# Fitting a minibinder to a DUF1971 domain

The surface this binder covers is mostly loop, with a short helix and parts of the neighbouring strands alongside. It offers prolines, phenylalanines and a leucine to pack against, several lysines, and backbone groups open to hydrogen bonding. It belongs to a DUF1971 domain-containing protein from Endozoicomonas, and the binder is a 75-residue minibinder with four helices and a C-terminal tail.

Target: MNSLPDHVMAYKKTPVFTQGSMPPGLLKTHKTKQGVWGVLSVLEGSVVFCPEQEDAKKIKLSAGDQWVIQPDQEHHLELDGLVSCYVEFYK

Starting binder: MTDREAEEMVRILRRLYPEWLREEFGPDWERKAERIKRFLRRQYRKAAREGNYEYKGRQSAAAFLFPDEYSFKKQ

Folding the sequences together gives this model.
């Protein structure tokens, strides 16, 4: 189940990223720090969420989709065309 | 981070993320270049202290803006 714990609260948002403004570090292996949850929201187009865990499946997210990024979970994003998306952080 | 580097980053953020700057610094954010530069210097120092890689790249704004939220692997 990919959901936020009941008691975490939103406290910060990233800018909206597009295929032209996506920070390169998010396209390479990274993670949120321990205790920091993220919710990736896709506003337009699509992006692929790629966990680094062996055998984990890539997850294509399209406009209207959200994905919970767990603390300490190594991953990267892959661009596959146009996108507008952002991450909201919870702790 | 030098003053020239901070000024360049402000120009980049104004171009790429004007709505985010408005949300973070208020509707008069365009007049707050020095406040935005001070913010960026704090974030830079925090990333540097923690060895958080990618904080020096101009295209790595996520590492630069969110050192408390993201950890990046060494390139």
């Amino acid at each position: 189940m990919n959901s936020l714990p009941d008691h975490v609260m939103a406290y910060k948002k990233t800018p909206v990223f597009t295929q032209g403004s996506m920070p390169p570090g998010l396209l390479k292996t990274h993670k949120t720090k321990q205790g920091v949850w993220g919710v990736l929201s896709v506003l337009e187009g699509s992006v692929v969420f790629c966990p680094e865990q062996e055998d984990a499946k890539k997850i294509k997210l399209s406009a209207g989709d959200q994905w919970v990024i767990q603390p300490d979970q190594e991953h990267h994003l892959e661009l596959d065309g146009l996108v507008s998306c952002y991450v909201e952080f919870y702790k | 981070m030098t003053d020239r580097e901070a000024e360049e980053m402000v120009r980049i953020l104004r171009r790429l993320y004007p709505e985010w700057l408005r949300e973070e610094f208020g509707p008069d954010w365009e007049r707050k270049a020095e406040r935005i530069k001070r913010f960026l210097r704090r974030q830079y120092r925090k990333a540097a202290r923690e060895g958080n890689y990618e904080y020096k790249g101009r295209q790595s704004a996520a590492a630069f803006l969110f050192p408390d939220e993201y950890s990046f692997k060494k390139q």

Every structure and binding effect described here is calculated, with no measurement behind it. Each mutant is built on the baseline, meaning the best design so far, and compared with it.

## Around the target's prolines

The way I see it, Y17->A is a large predicted loss for binding. Binder Y17 sits in the loop after helix 1, where it lies against target P15, F17 and S21 and hydrogen-bonds to the S21 backbone. Alanine reaches only P15. The likely cost is the loss of both a broad ring surface and a polar anchor, so the starting design remains the baseline.

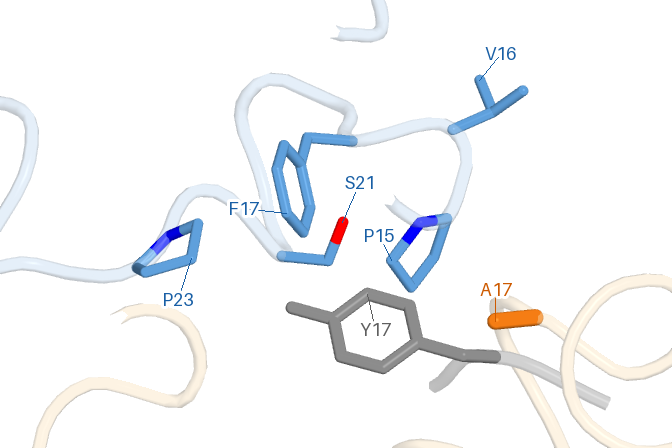
Y17->A beside target P15, F17 and S21, with the old side chain in gray, the new one in orange and target residues in blue. The close-ups each come from a single predicted structure, whose polar contacts are dashed; the text counts only contacts that most of the models share.

Between the baseline and the A61->L mutant, the better predicted binder is the mutant. Binder A61, in helix 4, only grazes target P23, whereas leucine is long enough to rest on the proline ring, a natural nonpolar partner. Binder R58 also picks up target P24. These gains seem to outweigh binder W20 letting go of target K13 and T14, and binder F66 of K13. L61 is carried forward.

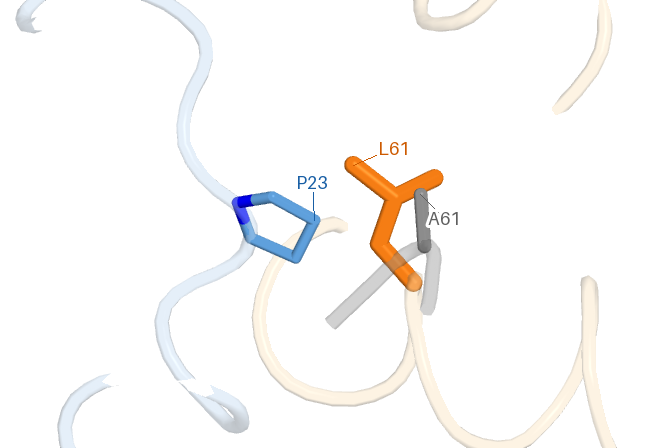
A61->L next to target P23.

With N52->Y included, the binder is expected to outbind the baseline. Neither residue at this binder loop position makes lasting contact with the target, and binder R58 and A62 actually lose their packing on target P24 and P23, respectively. The contacts don't explain the gain. Y52 joins L61 in the baseline.

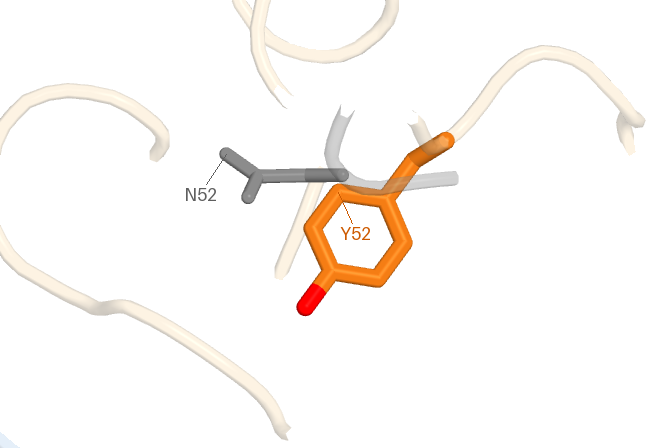
N52->Y, with no target residue near enough to draw.

In the model, L16->V + Y17->N strongly disfavors binding. At the end of binder helix 1, valine still touches target S21 as leucine did. Asparagine, though, merely brushes target P15 and F17 and does not reproduce the tyrosine's hydrogen bond. I suspect position 17, given the alanine result, but the swaps come together and neither is kept.

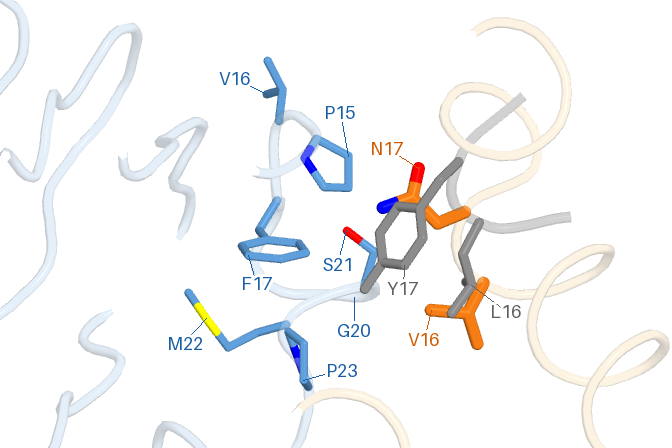
L16->V + Y17->N along the target stretch from P15 to P23.

## The tail and the loop after helix 1

Modelling P67->Y + E69->L suggests much poorer binding. Both positions are in the binder's tail, and both keep their backbone hydrogen bonds to target K33. Binder E69, however, also hydrogen-bonds to target Y11, forms a salt bridge with K12, and packs against those residues, V36 and F89. Leucine retains only the packing on K12 and F89, and the nearby binder aromatics F66, Y70 and F72 lose some contact too. Removing the carboxylate is a plausible cause, though the tyrosine may contribute. The baseline stands.

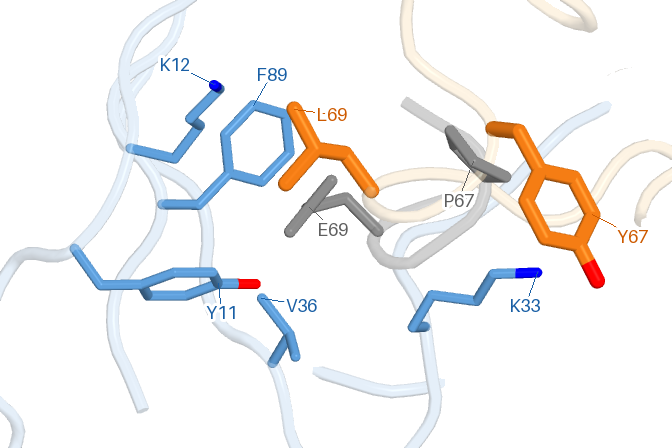
P67->Y + E69->L with target Y11, K12, K33, V36 and F89.

When Y17->M is applied, the predicted hold on the target weakens sharply. Methionine touches target F17 and reaches P23, but gives up P15, S21 and the hydrogen bond. In the tail, binder F66 trades target F89 for F17, and binder E69 leaves target V36. A flexible, greasy chain apparently cannot stand in for a flat ring with a hydroxyl, and the tyrosine stays.

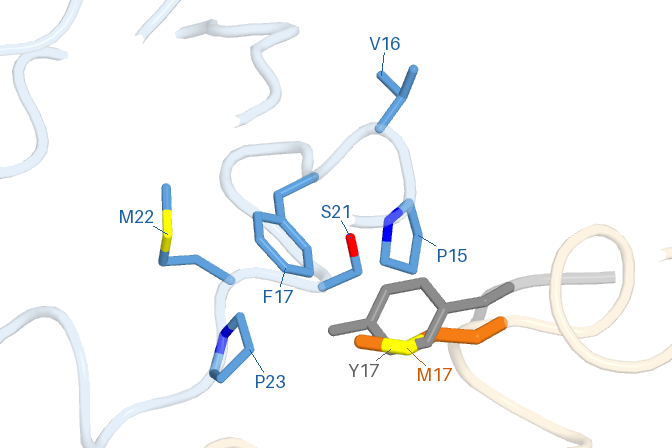
Y17->M near target P15, F17, S21 and P23.

I read Y70->K as a major loss for predicted binding. In the baseline, binder Y70 nestles among target L26, H30, T32 and F89. With lysine, the model cannot place the binder reliably, so there are no new contacts to interpret. A positive charge is probably a poor replacement for a ring in this partly hydrophobic spot. The swap is dropped.

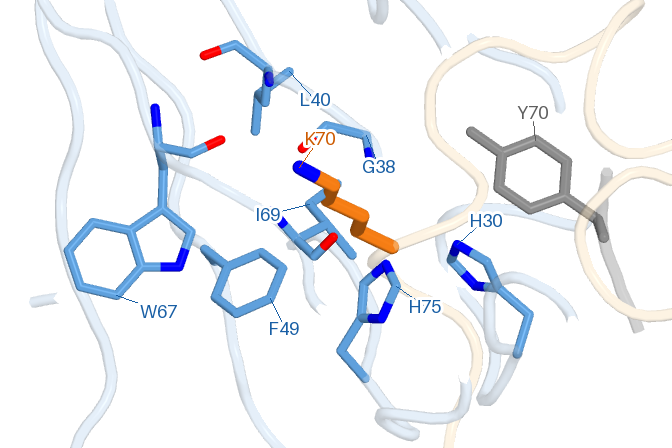
Y70->K, with the mutant laid onto the earlier design's pose and target H30, L40, F49 and W67 among the residues drawn.

## Along target G20 and S21

Of the baseline and the L16->H + Q59->L mutant, the baseline is predicted to bind far better. Histidine preserves the contact of binder position 16 with target S21. In helix 4, the baseline's Q59 lies on target P24 and hydrogen-bonds to K28, while leucine, lacking an amide, keeps neither contact. Binder R58 also loses its hydrogen bond to the target G20 backbone. These polar losses could explain the result, though a cost from histidine can't be excluded. Both swaps are left behind.

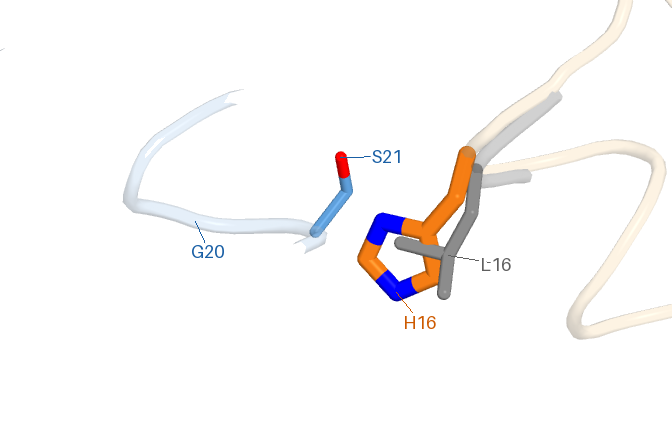
L16->H beside target G20 and S21.

As long as Y17->I is present, the binder should underperform the baseline. Isoleucine holds on to target P15 and F17 but loses S21 and its backbone hydrogen bond. The setback is less severe than with alanine or methionine, perhaps because neither of those packs on both P15 and F17. The baseline keeps Y17.

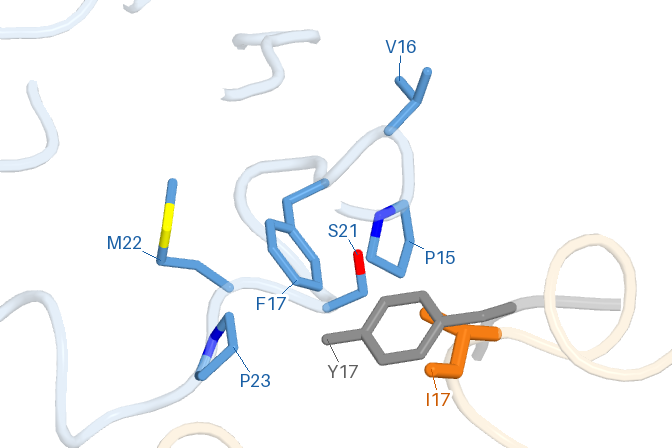
Y17->I facing target P15, F17 and S21.

Within the binding region, L16->K + R58->Q disfavors binding, by the calculation. Binder K16 still packs on target S21 and adds a hydrogen bond to the G20 backbone. Meanwhile, binder position 58 loses its own bond to that backbone, and the shorter glutamine only skims target P24. Moving the bond from helix 4 to helix 1 seems an uneven trade, although either swap could be responsible. Neither is adopted.

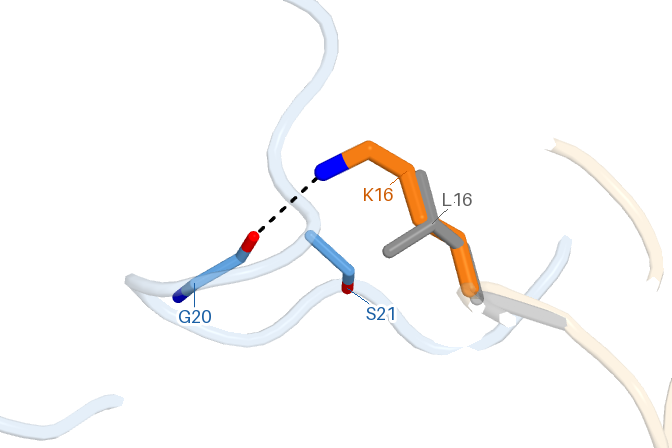
L16->K next to target G20 and S21.

## Beside target K12 and K33

The computation for D68->I points to much weaker binding. Binder D68, in the tail, has only glancing contact with target K12, K33 and V36, yet the isoleucine mutant has no dependable bound position. Direct contacts don't account for so large an effect. Aspartate may suit the nearby lysines electrostatically, or help shape the tail in a way a branched hydrophobe cannot. D68 stays.

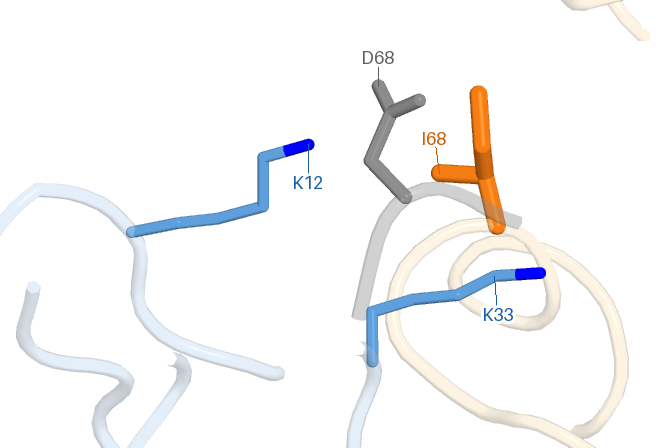
D68->I with target K12 and K33.

Once E50->K + P67->W is applied, binding is expected to weaken greatly. In the baseline, E50 in binder helix 3 forms a salt bridge with target K33, and the backbone of binder P67 hydrogen-bonds to the same residue. The mutant settles into no trustworthy pose. Lysine may repel K33, and tryptophan replaces a proline that may stiffen the tail, but the effects can't be separated. The baseline is unchanged.

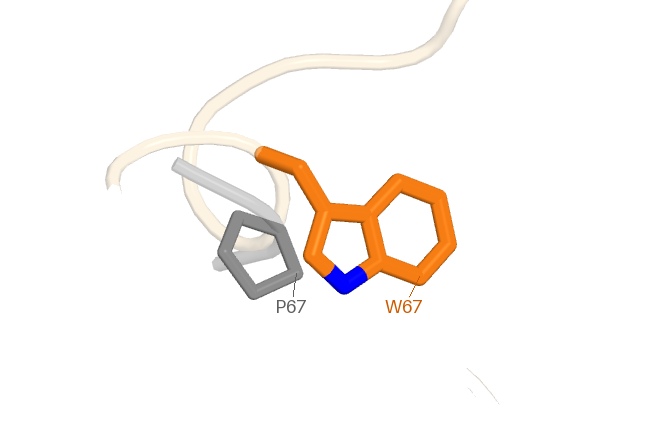
P67->W, with no target residue within drawing range.

To my eye, F66->M + K73->R is a non-event for predicted binding. Binder F66, at the start of the tail, covers target K12, T14, P15 and F89. Methionine keeps T14 and F89 and adds L26, while binder L65 takes up target P15 and F17 and bonds to K12 through its backbone. That rearrangement may make up for the missing ring. Binder R73 rests on target T29 as the lysine did, and pairs with the binder's own E74. With no clear gain, the baseline is retained.

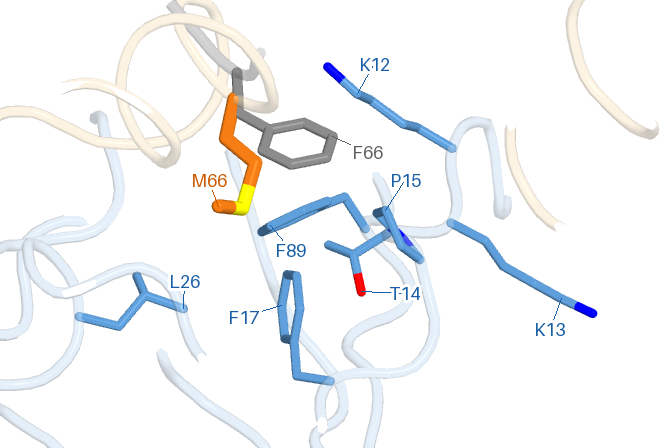
F66->M among target K12, T14, P15, L26 and F89.

## Helices 3 and 4 and the adjoining loops

Comparing the baseline with the Y17->I + Q59->W mutant, the predicted advantage lies heavily with the baseline. Isoleucine now touches only target P15, and binder L16 slips off target S21. Tryptophan finds no stable contact where binder Q59 met target P24 and K28. Since Y17->I alone does less damage, the bulky swap at 59 probably adds to the loss. Neither is carried forward.

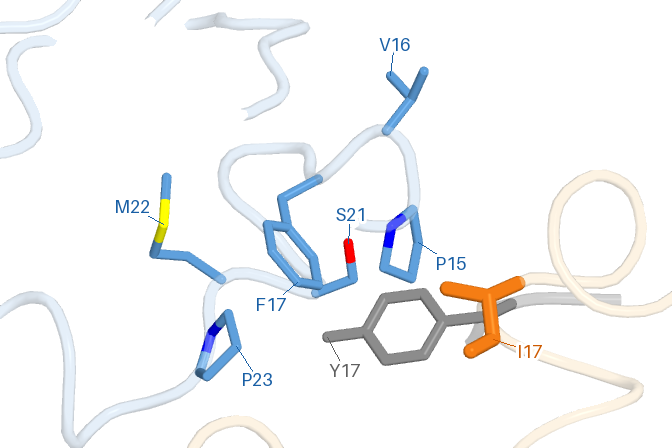
Y17->I in the double mutant, with target P15, F17 and S21.

With E50->A + F64->V in place, the binder is predicted to outbind the baseline. Alanine gives up the salt bridge with target K33 and scarcely reaches that residue. Binder position 64, in helix 4, has no persistent target contact as either phenylalanine or valine, while binder R58 regains its packing on target P24. Helix 4 may sit a little differently, but the contacts offer no firm explanation, and neither swap can be credited alone. Both enter the baseline.

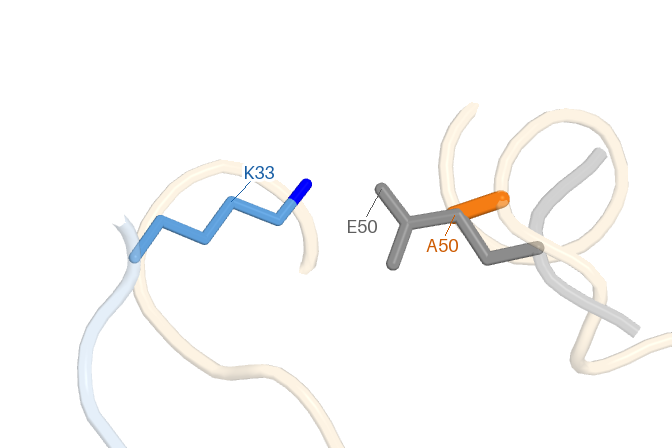
E50->A beside target K33.

At the interface, F66->I is computed to disfavor binding strongly. The binder's phenylalanine spans target K12, T14, P15 and F89, but the isoleucine mutant cannot be placed with confidence. Methionine was tolerated here alongside K73->R, so an aromatic ring does not appear essential. Isoleucine, shorter and branched near the backbone, may lack the reach or flexibility to fit. F66 remains.

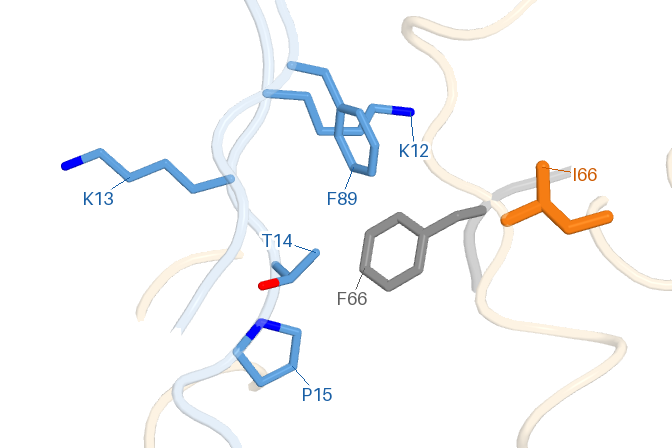
F66->I, with the mutant laid onto the earlier design's pose, near target K12, T14, P15 and F89.

Modelling L61->H suggests far poorer binding. Histidine still lies against target P23, but elsewhere on helix 4, binder R58 loses its bond to the target G20 backbone and binder Q59 leaves target P24. New contacts from binder W20 to target K13 and binder A62 to target P23 do not seem to compensate. A flat, polar ring may seat this helix less well than leucine does, and the swap is discarded.

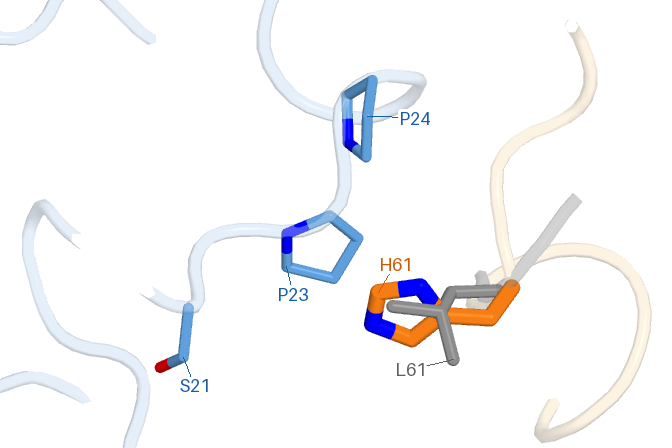
L61->H with target S21, P23 and P24.

## The whole interface

The best design overall carries E50->A + N52->Y + A61->L + F64->V. It is predicted to bind far better than the starting design, and its interface is modelled with confidence.

Final binder: MTDREAEEMVRILRRLYPEWLREEFGPDWERKAERIKRFLRRQYRKAARAGYYEYKGRQSLAAVLFPDEYSFKKQ

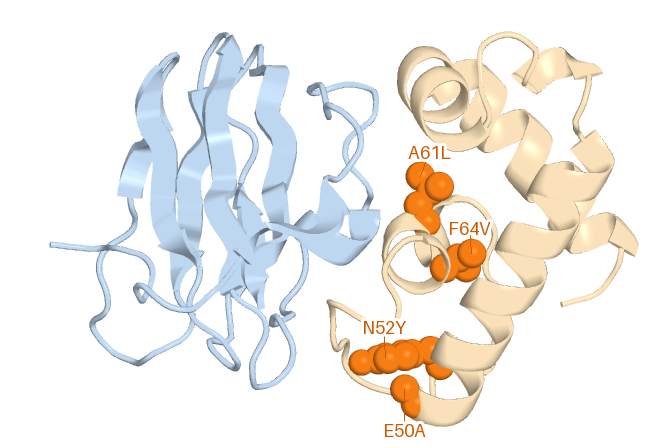
The final complex, with the target in pale blue, the binder in pale orange and side chains that differ from the start as orange spheres.

The predictions favor tyrosine at binder position 17, covering target P15 and F17 while bonding to the S21 backbone. Every replacement tried fares worse, with isoleucine alone the least harmful. On helix 4, they favor leucine over alanine or histidine at 61, against target P23. They also favor keeping the long polar R58 and Q59 near target G20 and P24, though that evidence comes from paired swaps.

In the tail, the modelled preference is for a long hydrophobe at 66, either phenylalanine or possibly methionine, and for tyrosine at 70 against target L26, H30 and F89. The acidic D68 and E69 appear suited to the area around target K12 and K33, with E69 tested only in a pair. Tail backbone bonds to target K31 and K33, and binder F72 against target G25, L26 and H30, complete this side of the interface.

The salt bridge from binder position 50 appears dispensable, at least alongside V64, and Y52 is favored without steadily touching the target. The predictions argue against isoleucine at 66 or 68, lysine at 70 and, more tentatively, hydrophobic replacements at 59 or 69 and large aromatics at 67.